Substitutions in an antibody against a winged helix-turn-helix protein

An arginine on a β-strand of the target holds out its positive charge beside a hydrophobic patch of isoleucine and phenylalanine. The target is a winged helix-turn-helix domain-containing protein from Acinetobacter, and the binder is an antibody Fv. All structures and binding effects described here are computed, and none is measured.

Target sequence: MSNLMNPAHIEIFKRFMAVIKAVNSLRVATRSEINKIALPNLSSRSAQRYLSELVDEGYLRYIGNPRSEYRYFITDKARELFQSLLKSGGNDA

Starting antibody: VH: EVQLVESGGGLVQPGRSLRLSCTTSGFTFRKSYMSWFRQAPGKGLEWVGFIRDKTKGYTAEYAAFVKGRFTISRDDSRSIAYLQMTSLKPEDTAVYYCSRSSPNDPSPVYWGQGTLVTVSS VL: DILMTQTPLSLSVTPGQPASISCKSSQSLLRVNGYNGLYWYLQKPGQSPQLLIYEASFRYSGVPERFSGSGSGTDFTLKIRRVEAEDVGVYYCMQSLQTPLTFGQGTKVEIK

Backbone model:
């Protein structure tokens, strides 16, 4: 039960990484674009909720107005974590 | 439609206090950061400070010139932000703007129309 | 504090001609995430500021395509490809890399 390699934890991590990678690749991404690329199995509502959670946790930020889709970017927090995961304990910049 | 309306400006004597209100509608206020800026007559824009949302504990930051004289607060139930100004000086004379930012970002996106504060004998 | 320096401070333009405004910061605005914390605002006569460009190069919703932002690090440029009468006002750059948020002095654009 307290297994660090629990398959459900790996899938949660894969989802997170897929979203961060997609937003980083697009530089500026809409929910529709992120949904298509990184969250293909989530409904529009579930994708919006997931992105809201990533914003609340400080991994994403956005800009926009109520009449158009928000534009998402990754934060320094997301970039530093992503870089740390790719480096063997190296410093991020 | 996003609206921000500042109120509470007016003529006040040096050393006195004034509270500005920023009444908002058309966005999820409780998730926004709220900022105050000012512009002295004929001058450029100057940041006053901002207040974060509830998930960040309503923490606020201020420009150095504030020196503890101003306090930013918010009422999420009424969707109003406040700027409490005390110990006002003539150099505080300006149009004061409130602004709404996206979460995690104090950068202004929407601006109110401004309210004039004149500090003069 | 990050000092923001705009040039020119005043610009008089014939309608239909290009305009270019420079903004220099006293230190790099490039974040770890690869974006620059640099914003452009227009304050038309008698109005409050409005956002034109965010993160140095992205046009905000509803901003005409004649506006473009470029640059990275410490040197940034706002260009208006063909100036129109409604483009008059004062243009400000602002950095959002760190508090205090700081603005350039403004560039007044007029039609001649």
């Amino acid at each position: 039960m307290s297994n660090l390699m629990n398959p459900a934890h790996i899938e949660i991590f894969k989802r997170f990484m897929a979203v961060i990678k997609a937003v980083n690749s697009l530089r500026v991404a809409t929910r529709s674009e992120i949904n298509k690329i990184a969250l293909p199995n989530l409904s529009s509502r579930s994708a919006q909720r997931y992105l809201s959670e990533l914003v609340d946790e400080g991994y994403l930020r956005y800009i926009g107005n109520p009449r158009s889709e928000y534009r998402y970017f990754i934060t320094d927090k997301a970039r530093e974590l992503f870089q740390s995961l790719l480096k063997s304990g190296g410093n991020d910049a | 439609e996003v609206q921000l309306v500042e109120s509470g400006g007016g003529l006040v004597q040096p050393g006195r206090s004034l509270r500005l209100s920023c009444t908002t509608s058309g966005f999820t206020f409780r998730k926004s950061y709220m900022s105050w800026f000012r512009q002295a007559p004929g001058k450029g824009l100057e940041w006053v400070g901002f207040i974060r949302d509830k998930t960040k504990g309503y923490t606020a930051e201020y420009a150095a010139f504030v020196k503890g004289r101003f306090t930013i607060s918010r009422d999420d139930s009424r969707s109003i932000a406040y700027l409490q100004m005390t110990s006002l000086k003539p150099e505080d004379t300006a149009v004061y703007y409130c602004s709404r930012s996206s979460p995690n970002d104090p950068s202004p996106v929407y601006w109110g129309q401004g309210t004039l504060v004149t500090v003069s004998s | 504090d990050i000092l923001m320096t705009q040039t020119p401070l005043s610009l008089s333009v014939t309608p239909g001609q290009p305009a270019s405004i420079s903004c220099k910061s006293s230190q790099s605005l490039l974040r770890v995430n690869g974006y620059n914390g640099l914003y452009w605002y227009l304050q038309k006569p008698g109005q409050s500021p409005q956002l034109l460009i965010y993160e140095a190069s992205f046009r905000y919703s509803g901003v005409p395509e004649r506006f473009s932002g470029s640059g990275s690090g410490t040197d940034f440029t706002l260009k208006i490809r063909r100036v129109e009468a409604e483009d008059v006002g004062v243009y400000y750059c602002m950095q959002s890399l760190q508090t205090p948020l700081t603005f350039g002095q403004g560039t007044k654009v007029e039609i001649k």

Numbering runs sequentially along each chain. The arginine is target Arg61, and the patch is Ile63 and Phe73. Each mutant is built on and compared with the baseline, the best design so far, which is initially the starting antibody.

1. Does light-chain Phe58 to Tyr favour predicted binding or disfavour it? Neither, it seems. This CDR-L2 ring rests against Val28 in a target loop, and tyrosine does the same. The added hydroxyl finds no steady partner, so the shared ring is probably what matters. The baseline keeps Phe58.

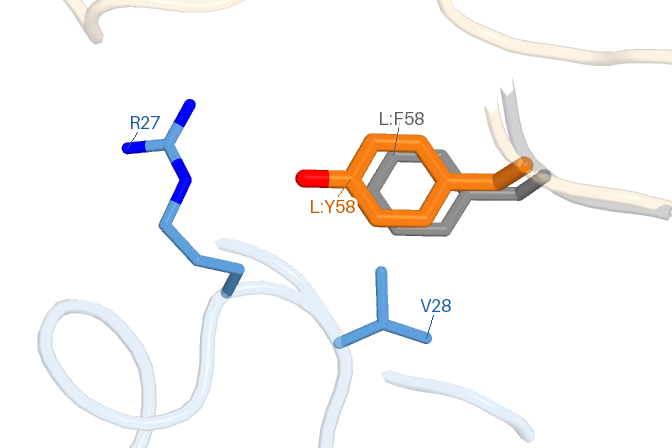
Light-chain Phe58 to Tyr beside target Arg27 and Val28, with the old side chain in gray, the new one in orange and target residues in blue. Throughout, dashed lines are the polar contacts of just the one model drawn; some don't hold up in repeat predictions, and the text doesn't count them.

2. Would heavy-chain Asn104 to Asp likely compromise the binder's hold on the target? Yes, the predicted hold is far weaker, and the substitution is dropped. Asn104, in CDR-H3, hydrogen-bonds to the backbone of target Val55 and Leu60, whereas the mutant cannot be placed reliably on the target. Aspartate has nearly the same shape but cannot donate hydrogen bonds from its side chain. It probably sets a negative charge against carbonyl oxygens that need a donor.

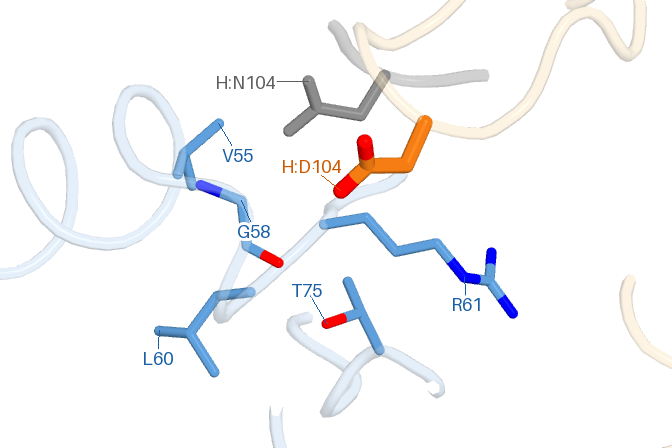
Heavy-chain Asn104 to Asp, shown with target Val55, Leu60 and Arg61.

3. Does heavy-chain Tyr110 to Ala make the antibody stickier to the target? Yes, it is predicted to be stickier, and this mutant becomes the baseline. The CDR-H3 tyrosine lies against Asn65 in a target loop. Alanine makes no lasting contact, but heavy-chain Arg100 gains a hydrogen bond to the backbone of target Gly64. Removing the bulky ring may let the two loops settle together more comfortably.

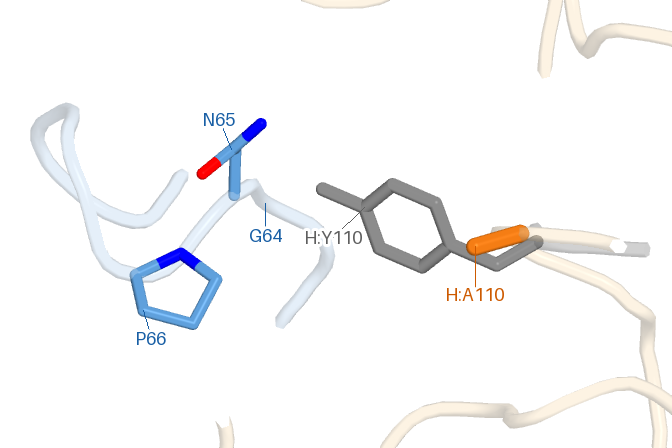
Heavy-chain Tyr110 to Ala next to target Gly64, Asn65 and Pro66.

4. Is the light-chain Gly34 to Arg mutant a poorer binder than the baseline? No, it is predicted to be equivalent, and Gly34 stays. This CDR-L1 glycine has no steady contact with the target. Arginine leans against target Arg79, bringing two positive charges together, while light-chain Asn33 loses a backbone hydrogen bond to that residue. The added packing may roughly offset these costs.

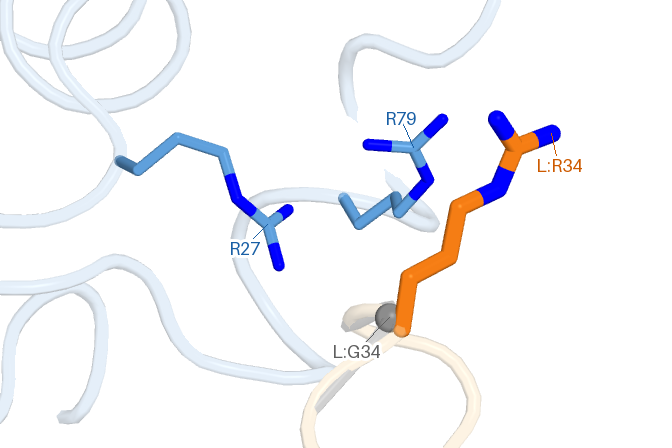
Light-chain Gly34 to Arg with target Arg27 and Arg79.

5. Would light-chain Val32 to Arg with light-chain Tyr35 to Ile give a stronger or a weaker candidate? A far weaker one, the prediction suggests, and neither is kept. In CDR-L1, Val32 nestles against Asp76, Arg79 and Glu80 on a target helix, and its backbone hydrogen-bonds to Asp76. Tyr35 touches target Arg27 and Phe73 and hydrogen-bonds to the Arg27 backbone. The mutant has no dependable bound arrangement. Arginine may crowd the helix, and isoleucine lacks tyrosine's reach and hydroxyl, so either could be responsible.

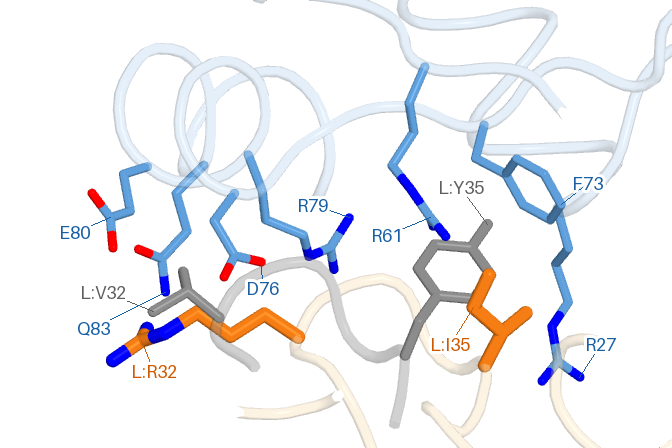
Light-chain Val32 to Arg and Tyr35 to Ile among target Arg27, Phe73, Asp76, Arg79 and Glu80.

6. Does heavy-chain Asn104 to Gln, together with light-chain Ser61 to Ile, favour predicted binding or disfavour it? Apparently neither, so the baseline stands. Glutamine preserves the hydrogen bond to the backbone of target Val55 and also reaches that of Asp56. In CDR-L2, Ser61 hydrogen-bonds to target Ser68, which isoleucine only grazes. A gain and a loss may cancel, or both may be minor. Tolerating glutamine but not aspartate fits a need for a hydrogen-bond donor at position 104.

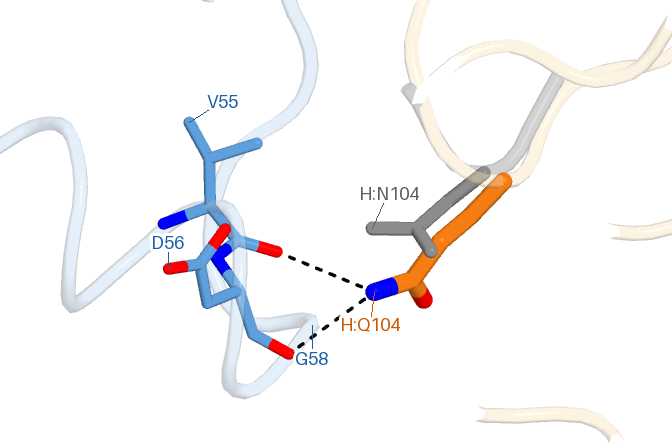
Heavy-chain Asn104 to Gln near target Val55, Asp56 and Gly58.

7. Would light-chain Tyr54 to Asp with light-chain Tyr60 to Asn likely compromise the hold? Yes, severely in the prediction, and both are discarded. Tyr54, a framework residue, covers target Ile63 and Phe73, while Tyr60 in CDR-L2 lies over Ile63 and Gly64. No trustworthy complex emerges for the mutant. Small polar side chains probably cover this hydrophobic patch poorly, though the effects of the two substitutions cannot be separated.

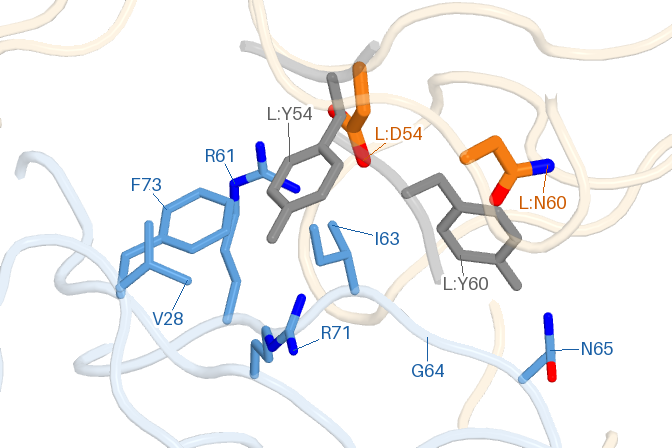
Light-chain Tyr54 to Asp and Tyr60 to Asn around target Ile63, Gly64 and Phe73.

8. Does light-chain Arg31 to Tyr make the antibody stickier? No, it is predicted to be far less sticky, and Arg31 stays. This CDR-L1 arginine sits close to the like charge of target Arg61, so replacing it might be expected to relieve repulsion. Yet the mutant's position on the target becomes uncertain. The contacts do not explain this result.

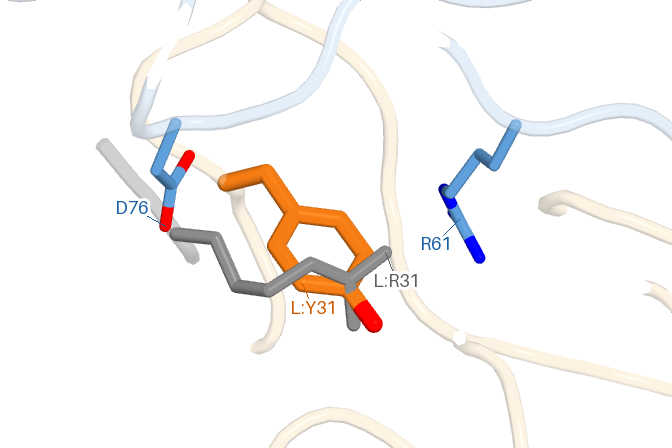
Light-chain Arg31 to Tyr with target Arg61 and Asp76.

9. Is the mutant with heavy-chain Pro103 to Gln and light-chain Ser57 to Glu a poorer binder than the baseline? No, it is predicted to be a better one, and both substitutions are carried forward. In CDR-H3, glutamine retains proline's packing against target Val55 and Tyr62 and adds a hydrogen bond to Asp56. In CDR-L2, Ser57 has no regular partner, but glutamate forms a salt bridge with target Arg27. Light-chain Asn33 loses its backbone hydrogen bond to target Arg79. Both new side chains complement a charged neighbour, and either or both may supply the gain.

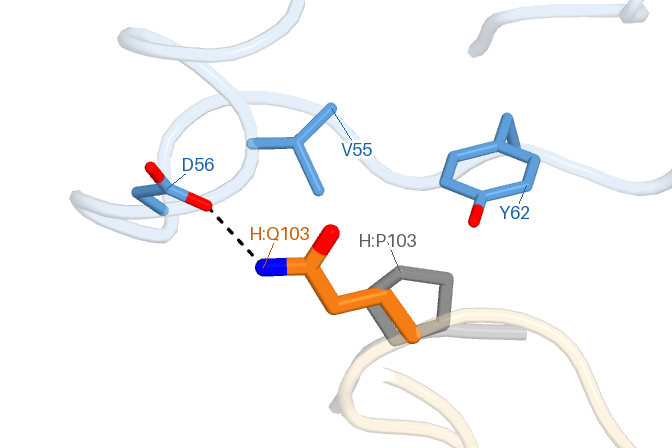
Heavy-chain Pro103 to Gln beside target Val55, Asp56 and Tyr62.

10. Would heavy-chain Val109 to Ser with light-chain Tyr60 to Lys give a stronger or a weaker candidate? Much weaker, by prediction, and the baseline is unchanged. Val109 in CDR-H3 only brushes target Ile63 and Gly64, while Tyr60 rests on both. The mutant finds no convincing placement. Both substitutions put more polar groups by a nonpolar surface. As in mutant 7, the loss of the Tyr60 ring is a plausible cause, but it is never tested alone.

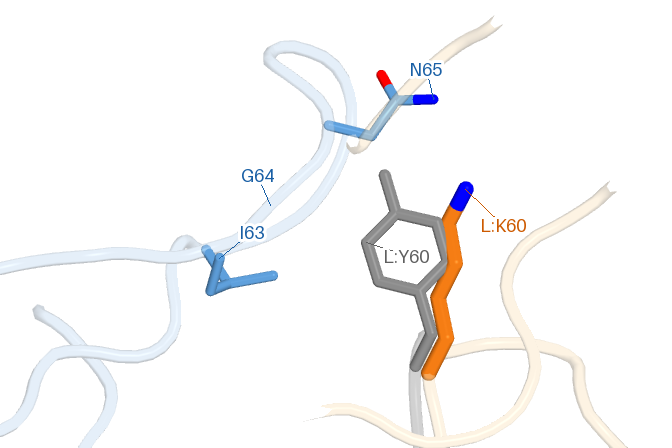
Light-chain Tyr60 to Lys, with the mutant laid onto the earlier design's pose, near target Ile63, Gly64 and Asn65.

11. Does heavy-chain Ser102 to Thr, together with heavy-chain Asp105 to Gly, favour predicted binding or disfavour it? It strongly disfavours it, and neither CDR-H3 substitution is kept. Ser102 touches target Tyr62 and hydrogen-bonds to its backbone, whereas threonine contacts Ile63 instead. Asp105 forms a salt bridge with target Arg61, which glycine cannot replace. Losing that charge pair is a likely cost, although threonine's extra methyl or glycine's flexibility could also disturb the loop.

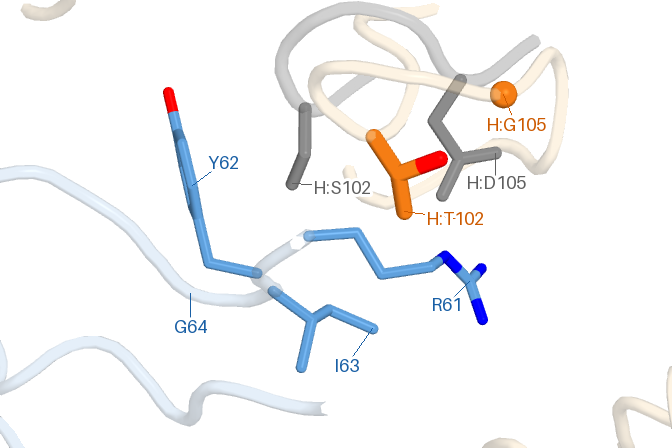
Heavy-chain Ser102 to Thr and Asp105 to Gly along target Arg61, Tyr62, Ile63 and Gly64.

12. Would light-chain Asn33 to Ser with light-chain Gly34 to Arg likely compromise the hold? That is unlikely; the hold is predicted to tighten, and this mutant becomes the baseline. Serine gives up asparagine's hydrogen bond to the backbone of target Ile74 but gains one to Asp76. It keeps the packing along Ile74, Thr75 and Asp76 and its own backbone bond to Asp76. Arg34 again leans on target Arg79. Elsewhere, light-chain Tyr35 now touches target Ile74, and heavy-chain Lys31 loses a salt bridge with target Asp56. Arg34 alone is neutral in mutant 4, which points to serine or the combination, although that comparison uses an earlier baseline.

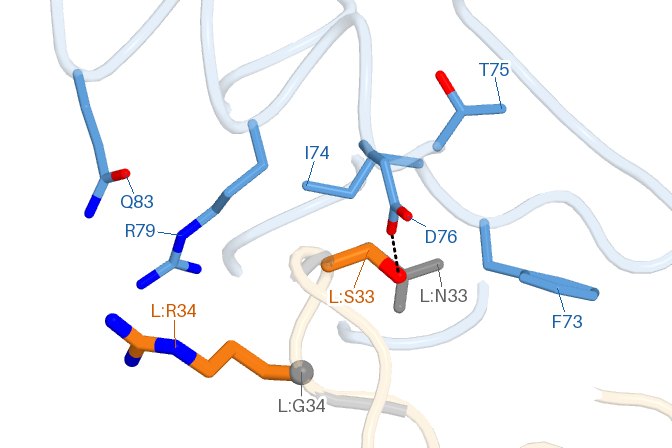
Light-chain Asn33 to Ser and Gly34 to Arg with target Ile74, Thr75, Asp76 and Arg79.

13. Does light-chain Val32 to Phe with light-chain Ser33 to Asn make the antibody stickier? No, it is much less sticky in the model, and both are set aside. Phenylalanine lies against target Thr75, Asp76 and Arg79, without valine's Glu80 contact or its backbone hydrogen bond to Asp76. The restored Asn33 has no steady contact. Heavy-chain contacts shift too: Gln103 comes off target Tyr62, while Lys31 and Thr55 engage target Asp56. Since earlier baselines accommodate Asn33, the larger ring probably displaces CDR-L1, though losing serine may contribute.

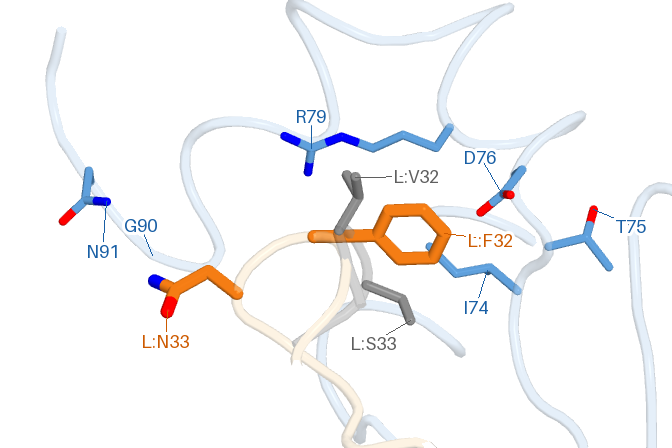
Light-chain Val32 to Phe and Ser33 to Asn, with the old binder laid onto the new pose, near target Ile74, Thr75, Asp76 and Arg79.

14. Is the mutant with heavy-chain Asp105 to Gln and light-chain Tyr54 to Leu a poorer binder than the baseline? Yes, it is predicted to be far poorer, and it is not retained. Glutamine loses the salt bridge to target Arg61 and touches Ile63 instead. Leucine still contacts target Ile63 and Phe73, as tyrosine does. New contacts, including those of heavy-chain Val2 and Arg100 with target Asn65, do not compensate. Together with mutant 11, this suggests that the Asp105 charge matters, although leucine may also cover the patch less well.

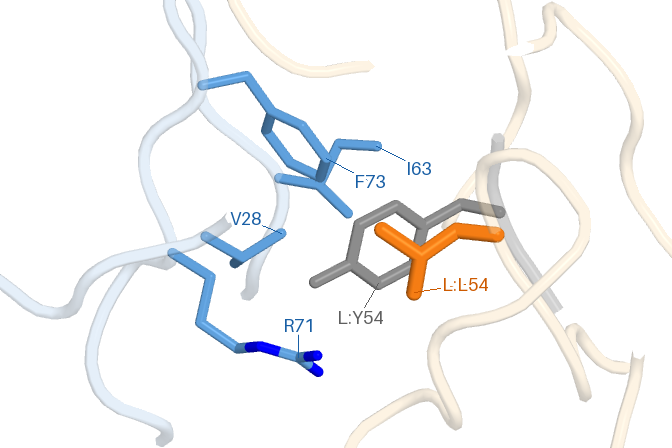
Light-chain Tyr54 to Leu among target Val28, Ile63, Arg71 and Phe73.

15. Would heavy-chain Ser102 to Ala give a stronger or a weaker candidate? Neither; it is predicted to be about equivalent, and Ser102 stays. Alanine still sits against target Tyr62 but loses the hydrogen bond to its backbone. That bond therefore seems dispensable, so the drop in mutant 11 more likely comes from losing Asp105 or from threonine's bulk.

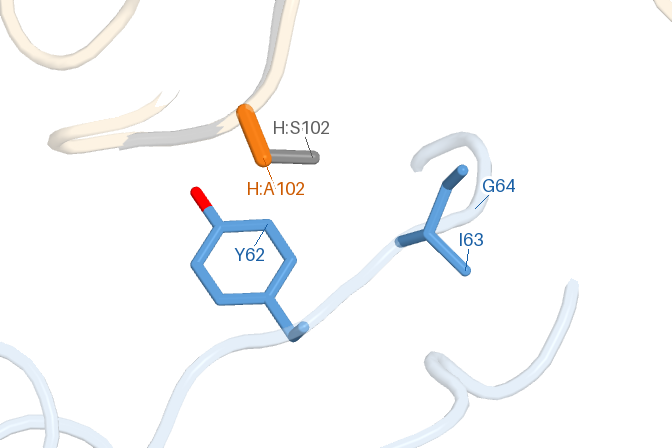
Heavy-chain Ser102 to Ala beside target Tyr62, Ile63 and Gly64.

16. Does heavy-chain Gly26 to Phe, together with heavy-chain Arg100 to His, favour predicted binding or disfavour it? It seems to do neither, and the baseline stands. Position 26 in CDR-H1 only skims target Pro66 with either residue. In CDR-H3, histidine loses arginine's hydrogen bond to the backbone of target Gly64. Meanwhile, heavy-chain Lys31 regains its salt bridge with target Asp56, and light-chain Tyr60 hydrogen-bonds to target Asn65. These may compensate, or the Arg100 bond may matter little.

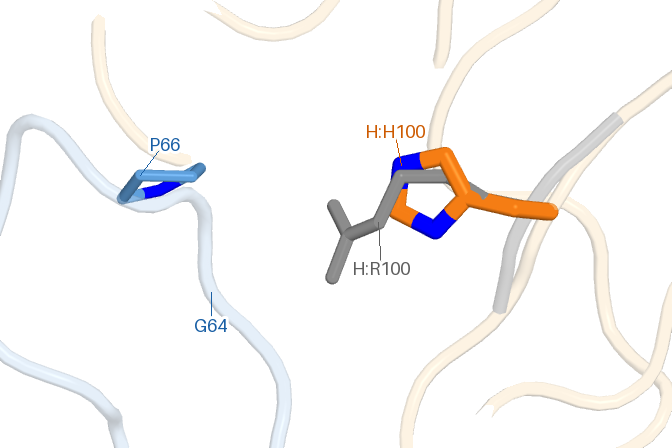
Heavy-chain Arg100 to His near target Gly64 and Pro66.

The best design overall is mutant 12. It carries heavy-chain Pro103 to Gln and Tyr110 to Ala, and light-chain Asn33 to Ser, Gly34 to Arg and Ser57 to Glu. It is predicted to bind far better than the starting antibody, and its interface is modelled with confidence.

Final antibody: VH: EVQLVESGGGLVQPGRSLRLSCTTSGFTFRKSYMSWFRQAPGKGLEWVGFIRDKTKGYTAEYAAFVKGRFTISRDDSRSIAYLQMTSLKPEDTAVYYCSRSSQNDPSPVAWGQGTLVTVSS VL: DILMTQTPLSLSVTPGQPASISCKSSQSLLRVSRYNGLYWYLQKPGQSPQLLIYEAEFRYSGVPERFSGSGSGTDFTLKIRRVEAEDVGVYYCMQSLQTPLTFGQGTKVEIK

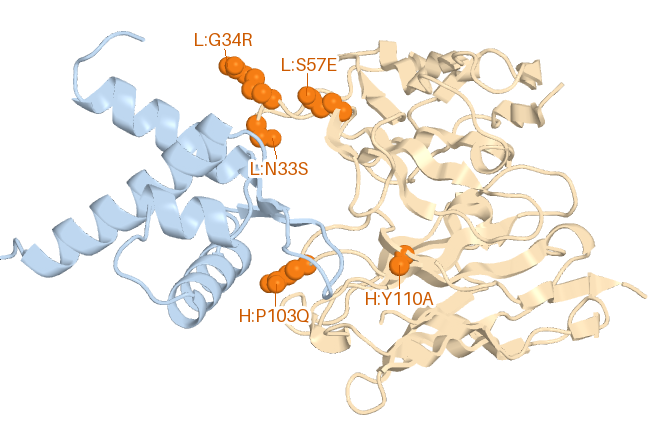
The whole final complex, with the target in pale blue, the binder in pale orange and the side chains that differ from the start as orange spheres.

Against this target, the predictions favour covering Ile63, Gly64 and Phe73 with aromatic rings, as light-chain Tyr35, Tyr54 and Tyr60 do. They favour acids opposite the target's arginines, with heavy-chain Asp105 and light-chain Glu55 facing Arg61, and light-chain Glu57 facing Arg27. Near target Val55 and Asp56, they favour neutral amides at heavy-chain 103 and 104, beside a small residue at 102. Around target Asp76, they favour compact residues at light-chain 32 and 33, namely valine and serine. Several of these preferences rest on paired substitutions and remain inferences.

The predictions argue against aspartate at heavy-chain 104, tyrosine at heavy-chain 110 and tyrosine in place of light-chain Arg31. With less certainty about the individual cause, they also discourage bulk at light-chain 32, polar replacements for the rings over the hydrophobic patch, and removal of the charge at heavy-chain 105.